# Mutational analysis of a two-helix minibinder against apicomplexan Rps11

## The starting design and its predicted pose

The target was Rps11, a protein of the small ribosomal subunit, from an unclassified apicomplexan; the sequence used may represent one domain of it.

Target sequence: MNIHITPINLVIKFNNKNIFITIVNTVLNKVLGVYSCGSCGFKGRRKNSPFAASQLAKKVALKLLSAGYFYCNISFNGISSHRYIILNTLIKTSLKDKNLTLVSIKDTTSVPFNGCRPSKRKSR

The binder was a minibinder of 67 residues, in which two helices were joined by an acidic loop.

Starting sequence: PPSEEEKIRYKARIKIIEEIMEMMREYLRRHAGDDDDDEDKEIKERLRKMLKEYSEMIKKLREKLAQ

A model of the two together, with the target as the first chain:
Amino acid sequence: MNIHITPINLVIKFNNKNIFITIVNTVLNKVLGVYSCGSCGFKGRRKNSPFAASQLAKKVALKLLSAGYFYCNISFNGISSHRYIILNTLIKTSLKDKNLTLVSIKDTTSVPFNGCRPSKRKSR
Amino acid sequence: PPSEEEKIRYKARIKIIEEIMEMMREYLRRHAGDDDDDEDKEIKERLRKMLKEYSEMIKKLREKLAQ
Repeated sequence: MNIHITPINLVIKFNNKNIFITIVNTVLNKVLGVYSCGSCGFKGRRKNSPFAASQLAKKVALKLLSAGYFYCNISFNGISSHRYIILNTLIKTSLKDKNLTLVSIKDTTSVPFNGCRPSKRKSR
Repeated sequence: PPSEEEKIRYKARIKIIEEIMEMMREYLRRHAGDDDDDEDKEIKERLRKMLKEYSEMIKKLREKLAQ
């Protein structure tokens, strides 16, 4: 097992149908993996359920621990009550008595002008 | 008694747990007056349970620091 000192970045995106977790290595500036509730076998409305969120987070946590990543930064994009389920699962999941250590938690849900849908059209 | 490295890790873990707890408290404050359906009631109950669990986790970590 290789142990990585540099924190891995987890970008957690919510939409009204699904939850995505993207594993990003900032040193390499590469996406190492993308996981979703669909990739965990959930379908339809179940992709946005509390159980799906916990299973997705557990899968990601185990994947990181097995690869030797014990430090991570969390970045949330999107509003969801499932944030807390994901955080809870991440801090509680262990592999052979090793846990993830969260270094920081940030919310990137803010809507910058260049990244948002246009507001109301035609009513200027 | 824990090493200096372990103390740094315990303090960092306490800090992040406290940050998560504040996020959960803020959610409960913002939605305190909502007309909750069953799903919303379950979410709030889960957050209250997690706040209790996290408070106990912090107590245990502080006990380890105080050795």

The structures and the effects on binding described here were all computed by a predictive model; they are reasonable guesses, and none was measured.

In the predicted complex, both binder helices lay against a target helix containing S81, Y84, I85, L87, N88, I91 and K92. Helix 1 also reached the target's strand residue I105 and the neighbouring loop, which includes N99, T101, L102 and V103. On this helix, I16 packed against L102 and I105, I20 against L87 and I105, and M23 against Y84 and I105. M24 also packed against Y84, while R13 hydrogen-bonded to the backbone of I91.

Helix 2 covered the other side of the target helix. Its I43 packed on S81, R46 on I85, L47 on Y84, and M50 on Y84 and N88. Nearby, E53 formed a salt bridge with K92, and Y54 combined a hydrogen bond to N88 with packing against N88 and I91. The site was therefore mixed, with a greasy centre and polar or charged groups around it.

Each mutant below was built on the best design available at that point, called the template.

## M50S

M50 sat on helix 2, where its long, apolar side chain packed against the target's Y84 and N88. The mutation replaced it with serine, which is small and polar.

Under M50S, binding to the target was predicted to be far worse. The model no longer placed the binder reliably, so no new contacts could be described. Serine probably offered too little apolar surface to replace methionine beside Y84. The template remained the starting design.

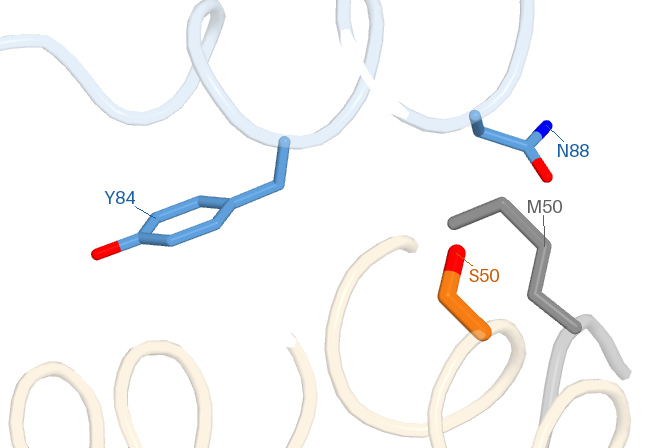
Close-up of M50S with the target's Y84 and N88; the old side chain is gray, the new one orange and the target's residues blue. These views use one predicted model apiece and draw its polar contacts as dashes; some don't hold up in repeat predictions, and the text doesn't count them.

## R9E + R13K + M24I + E53P

Three of these mutations lay on helix 1. R9 made only marginal contact with the target's Y71, R13 hydrogen-bonded to the backbone of I91, and M24 packed on Y84. The fourth replaced E53 on helix 2, the partner of the target's K92 in a salt bridge.

After R9E + R13K + M24I + E53P, the binder was expected to bind much more loosely, and its predicted placement became unreliable. E53P removed the negative charge facing K92 and put a helix-disfavouring proline in helix 2, which may have contributed. The combination does not show which mutation did the damage. The template was unchanged.

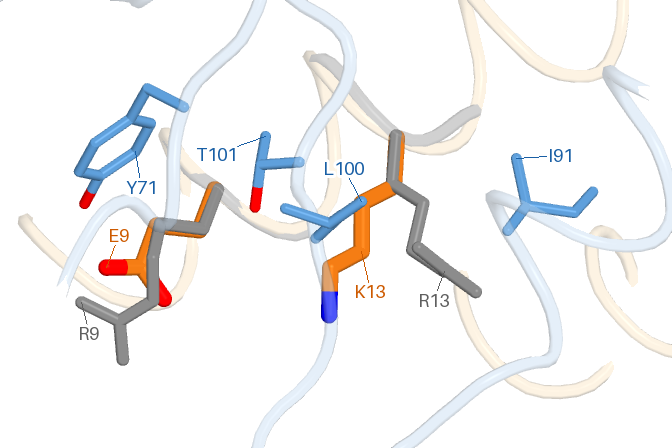
Close-up of R13K and R9E, laid onto the earlier design's pose, with the target's Y71, I91, L100 and T101.

## R9T + I20V + I43L + M57Q

This mutant again changed both helices. On helix 1, R9 lay at the margin near the target's Y71, and I20 packed on L87 and I105. On helix 2, I43 packed on S81, and M57 came only marginally close to I91.

Scored by the model: R9T + I20V + I43L + M57Q. Predicted verdict: a large loss. No dependable pose remained to show what the new side chains touched. I20V trimmed apolar surface facing L87 and I105, a plausible but unproven contribution, since the four mutations were never separated. The starting design stayed as the template.

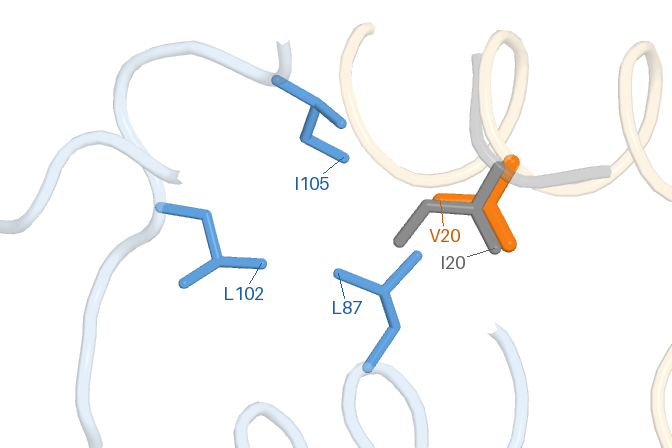
Close-up of I20V, laid onto the earlier design's pose, with the target's L87, L102 and I105.

## K15R + M24I

Both mutations were on helix 1. K15 had no steady contact with the target, while M24 packed against Y84. Arginine kept the positive charge at position 15, and isoleucine kept position 24 apolar but made it branched.

The K15R + M24I substitution was predicted to enhance affinity for the target. R15 gained a hydrogen bond from its side chain to the backbone of V103, and I24 still packed on Y84. The new polar contact may explain the gain, although the two mutations were not tested apart. Both were carried forward in the new template.

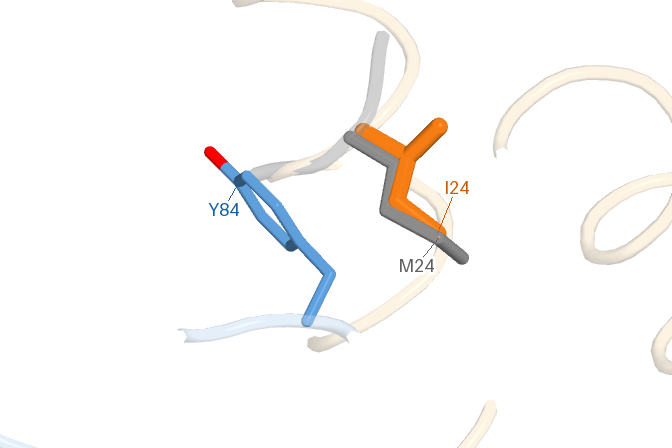
Close-up of M24I with the target's Y84.

## E19P

E19 lay in the middle of helix 1 and came only marginally close to the target's I105. The mutation replaced it with proline.

With E19P, this binder was predicted to grip the target far worse, and the model found no trustworthy arrangement of the complex. Little direct contact was at stake. The likelier cause is that proline disfavours a continuous helix, and helix 1 carried much of the interface. The template kept E19.

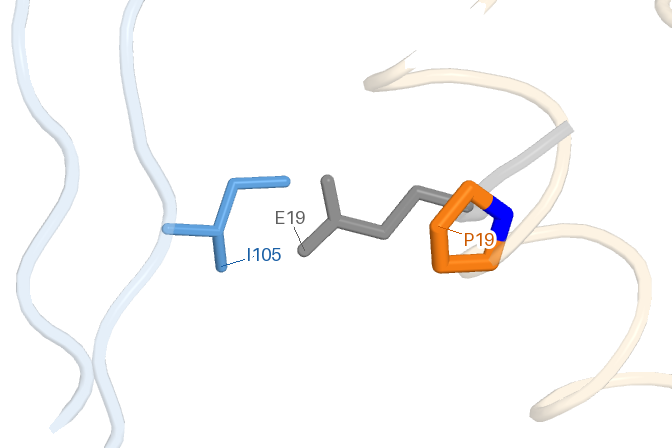
Close-up of E19P with the target's I105.

## R13E + I20T + Y27F + Y54G

This mutant altered four contact residues. On helix 1, R13 hydrogen-bonded to the backbone of the target's I91, I20 packed on L87, I91 and I105, and Y27 packed on Y84. On helix 2, Y54 hydrogen-bonded to N88 and packed on N88 and I91.

Think of R13E + I20T + Y27F + Y54G as a severe downgrade to predicted binding. The interface was no longer modelled with confidence. Y54G removed an entire aromatic side chain together with its hydrogen bond, a likely contributor, but the separate effects cannot be assigned. None of the four mutations entered the template.

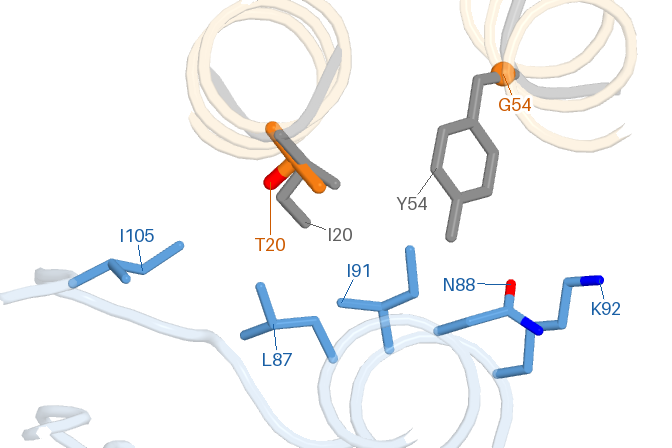
Close-up of I20T and Y54G, laid onto the earlier design's pose, with the target's L87, N88, I91, K92 and I105.

## M50R

Position 50 was revisited in the K15R + M24I template. M50 still packed on the target's Y84 and N88, and the mutation introduced arginine, which is long but positively charged.

Under M50R, binding to the target was predicted to be far worse, with no reliable pose. Arginine matches methionine in reach but not in apolar character, so its charge was probably poorly suited to this largely apolar contact. The template retained M50.

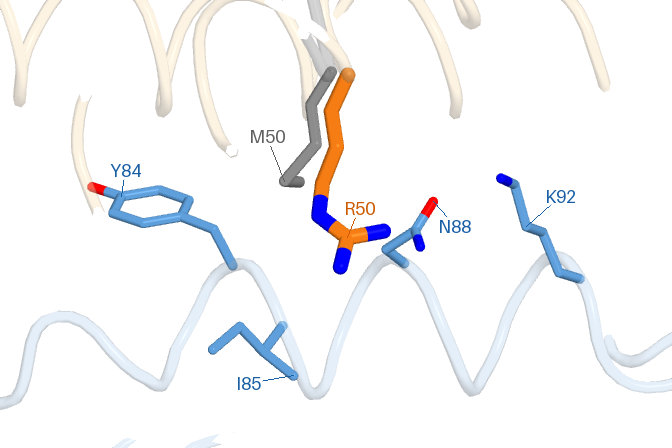
Close-up of M50R with the target's Y84, I85, N88 and K92.

## I43R

I43 lay near the start of helix 2 and packed on the target's S81. Arginine replaced this apolar side chain with a longer, charged one.

After I43R, the binder was expected to bind tighter. R43 still packed on S81 and also hydrogen-bonded to it. Elsewhere, R46 lost its packing on I85 and M50 its packing on Y84, so the improvement came despite some lost contact. A side chain able to hydrogen-bond probably suited the polar serine better than isoleucine did. I43R joined the template.

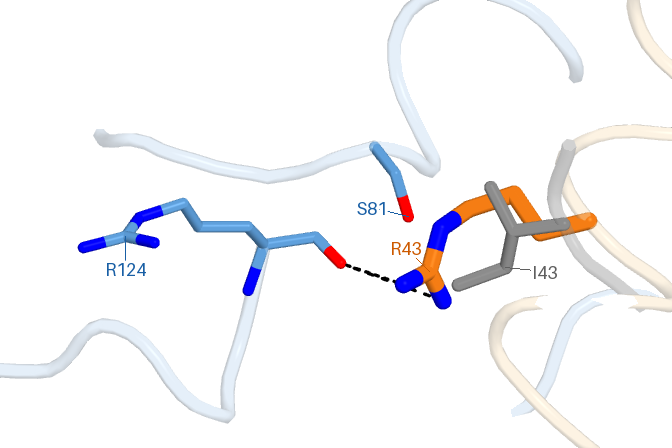
Close-up of I43R with the target's S81 and R124.

## M23F

M23, on helix 1, packed against the target's Y84 and L87. Phenylalanine kept the position apolar but exchanged a flexible chain for a rigid aromatic ring.

Scored by the model: M23F. Predicted verdict: a large loss. No confident interface was recovered. The earlier contacts do not explain why another apolar residue should fare so badly; the ring's shape and rigidity may have been a poor match for the space methionine filled. M23 stayed in the template.

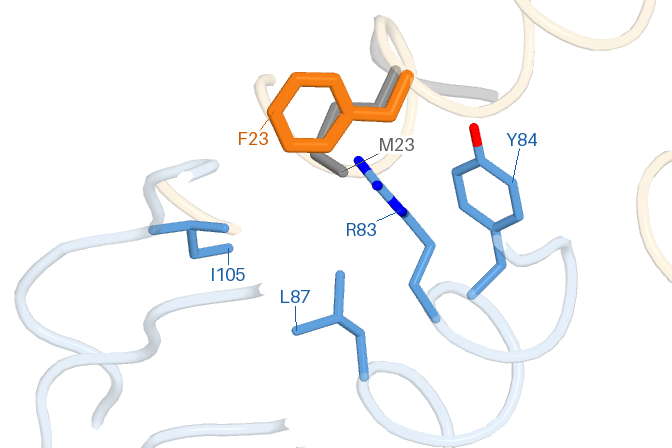
Close-up of M23F with the target's R83, Y84, L87 and I105.

## M23N + R46Y + E53Y + Y54A

The helix 1 mutation again replaced M23, which packed on the target's Y84 and L87. The others lay on helix 2: R46 was marginally close to the target's P50 and I85, E53 formed the salt bridge with K92, and Y54 hydrogen-bonded to N88 while packing on N88 and I91.

The M23N + R46Y + E53Y + Y54A substitution was predicted to reduce affinity for the target greatly, again without a dependable pose. Among other changes, it removed the negative charge opposite K92 and the aromatic ring at position 54. Those losses plausibly mattered, but their shares remain unknown. The template did not change.

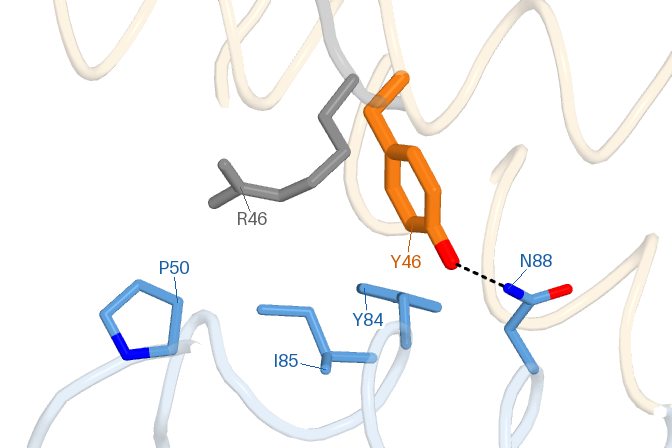
Close-up of R46Y with the target's P50, Y84, I85 and N88.

## M50F

In the template containing I43R, M50 packed on the target's I85 and N88. Phenylalanine preserved its apolar character and added an aromatic ring.

With M50F, this binder was predicted to grip the target better. F50 packed on Y84 and N88, and R46 regained packing on I85. The broad apolar ring probably suited the surface around Y84. F50 was carried forward.

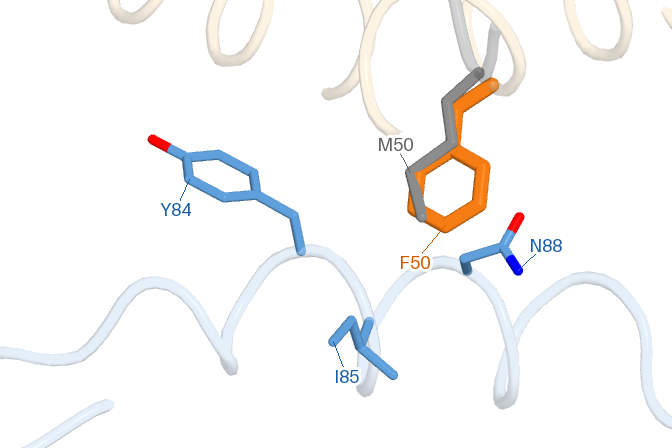
Close-up of M50F with the target's Y84, I85 and N88.

## I16W

I16, on helix 1, packed against the target's L102 and I105. Tryptophan kept the position largely apolar but made it much bulkier.

Think of I16W as a severe downgrade to predicted binding. W16 packed on I91, T101 and L102 but lost I105, and the salt bridge between the binder's D40 and the target's R124 also disappeared. The larger side chain probably fitted this site poorly, despite touching new residues. The template kept I16.

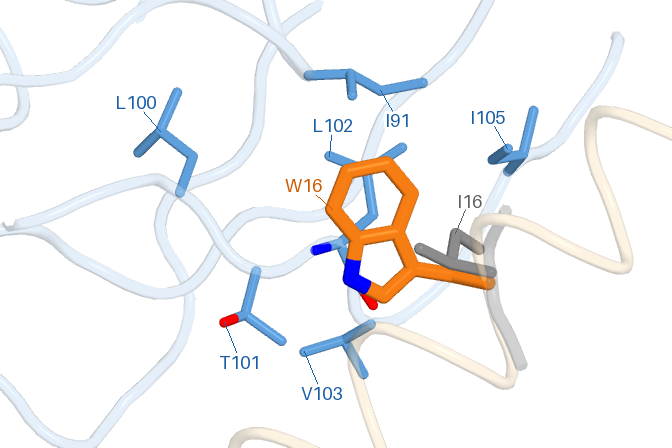
Close-up of I16W with the target's I91, L100, T101, L102, V103 and I105.

## F50W

F50 packed on the target's Y84 and N88. Tryptophan enlarged the aromatic surface at this position on helix 2.

Under F50W, predicted binding to the target was essentially unaffected. W50 packed on Y84, I85 and N88, but R46 lost its packing on the target's P50 and I85, and Y54 its packing on N88. The added contact may have been offset by these losses. F50 remained in the template.

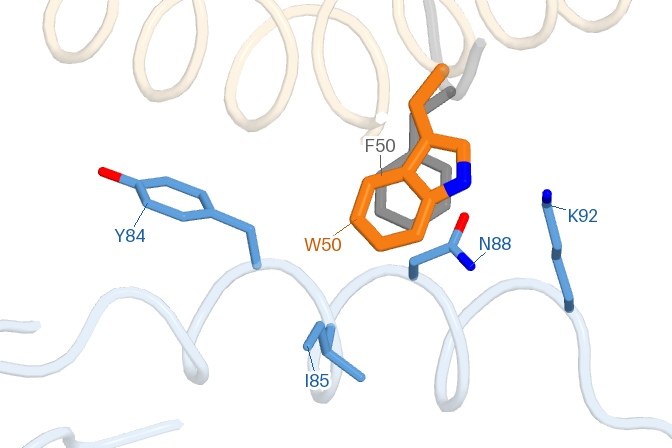
Close-up of F50W with the target's Y84, I85, N88 and K92.

## A12I + I17L + E18R + F50W

This mutant combined F50W with three changes on helix 1. A12 and E18 had no steady contact with the target, and I17 was only marginally close to I91. F50 packed on Y84 and N88.

After A12I + I17L + E18R + F50W, the binder was expected to bind tighter. I12 packed on T101, as did R9, and R13 exchanged its hydrogen bond to the backbone of I91 for hydrogen bonds to N99 and T101. W50 again packed on Y84, I85 and N88. L17 remained marginal and R18 made no steady contact, while I20 lost its packing on I91 and D40 its salt bridge with R124.

The added apolar surface at position 12 may have helped. F50W had been neutral alone, but the combination does not isolate the source of the gain. All four mutations entered the template.

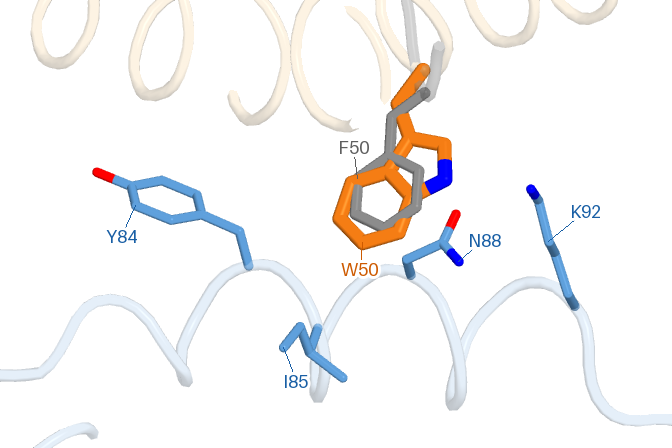
Close-up of F50W with the target's Y84, I85, N88 and K92.

## E19Q

E19 was still only marginally close to the target's I105. Glutamine removed its negative charge while keeping a similar size and polarity.

Scored by the model: E19Q. Predicted verdict: neutral. Q19 gained a hydrogen bond from its side chain to the backbone of I105, and the binder's R30 no longer sat near the like-charged R117 of the target. These apparently favourable changes brought no predicted benefit, which the contacts do not explain. The template kept E19.

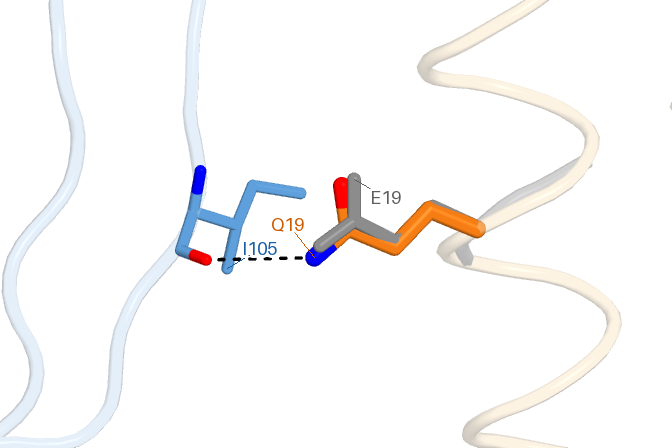
Close-up of E19Q with the target's I105.

## R13K

In the template, R13 on helix 1 hydrogen-bonded to the target's N99 and T101. Lysine retained the positive charge but altered the polar end of the side chain.

The R13K substitution was predicted to be neutral with respect to affinity for the target. K13 hydrogen-bonded to N99 and packed on T101, and the proximity of R30 to R117 was again lost. Lysine's length and charge probably preserved enough of arginine's role. R13 stayed in the template.

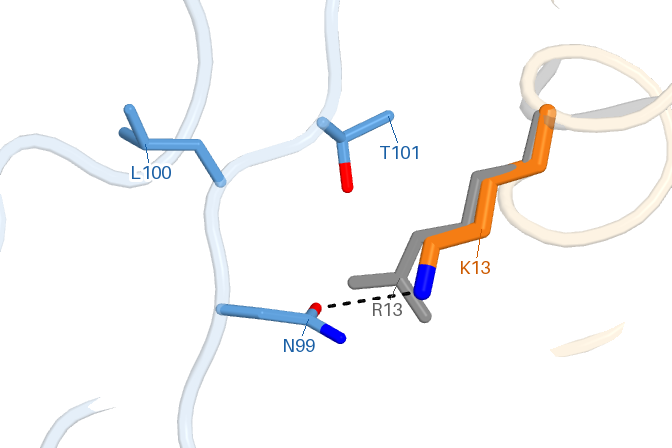
Close-up of R13K with the target's N99, L100 and T101.

## I16P + D37P

I16 on helix 1 packed on the target's L102, V103, S104 and I105. D37, in the loop between the helices, came only marginally close to K122. Both were replaced by proline.

With I16P + D37P, this binder was predicted to grip the target far worse. P16 still packed on L102 and I105, but P37 made no steady contact. R9 lost its packing on T101, and R13 its hydrogen bonds to N99 and T101. Proline within helix 1 probably disturbed the helix, although the pair does not isolate I16P. The template was retained.

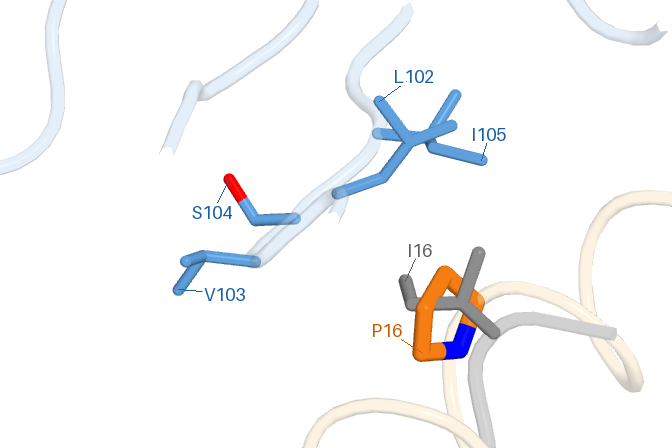
Close-up of I16P with the target's L102, V103, S104 and I105.

## R30E

R30, towards the end of helix 1, lay near the target's R117, which carries the same charge. Glutamate reversed the binder's charge at this position.

Think of R30E as a neutral edit for predicted binding. E30 made no steady contact with the target, so the mutation removed a like-charge proximity without creating a salt bridge. That may be why little changed. The template kept R30.

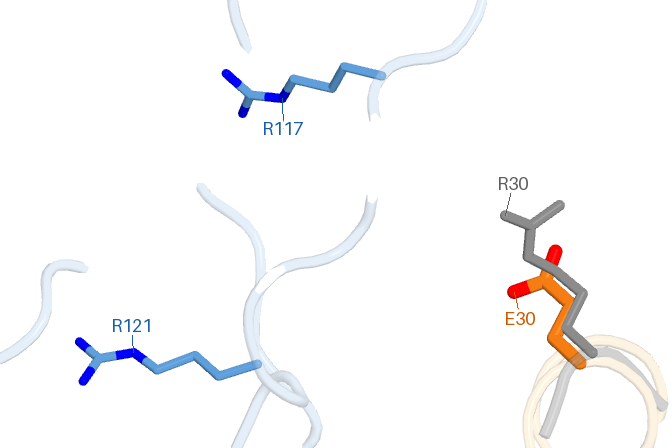
Close-up of R30E with the target's R117 and R121.

## The final design and what the target favors

The best design overall was the A12I + I17L + E18R + F50W mutant, which also carried K15R, M24I and I43R from earlier templates. It was predicted to bind far better than the starting design.

Final sequence: PPSEEEKIRYKIRIRILREIMEMIREYLRRHAGDDDDDEDKERKERLRKWLKEYSEMIKKLREKLAQ

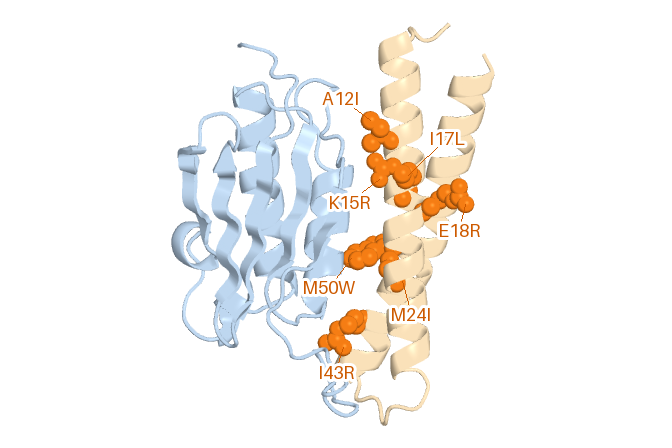
The whole final complex, with the target pale blue, the binder pale orange and the side chains that differ from the start shown as orange spheres.

The predictions favor a binder that covers the target's Y84, I85 and N88 with a large apolar side chain from position 50. Serine and arginine there were each predicted to be far worse than methionine, phenylalanine was better, and tryptophan matched phenylalanine. On helix 1, I16, I20 and M23 form the apolar face towards L87, L102 and I105. I16W and M23F each brought a large predicted loss, so bulk that helps at position 50 should not be assumed to help here. Position 20 changed only in combinations, so the case for isoleucine there is weaker.

Around this centre, the predictions favor polar groups matched to their neighbours. Arginine at position 43 suits S81, and a positive residue at position 13 suits N99 and T101, with lysine serving about as well as arginine. R15, which reaches the backbone of V103, and I12, which packs on T101, belonged to favorable combinations, but neither was isolated. E53 opposite K92 and Y54 beside N88 and I91 are worth keeping on the strength of their contacts, though their replacements were tested only in groups.

Proline inside helix 1 is best avoided: E19P was predicted to be severely damaging alone, and I16P occurred in a pair that also fared badly. By contrast, E19Q and R30E suggest that charge changes at the margin matter little unless they create useful contacts, and even a new hydrogen bond need not improve predicted binding.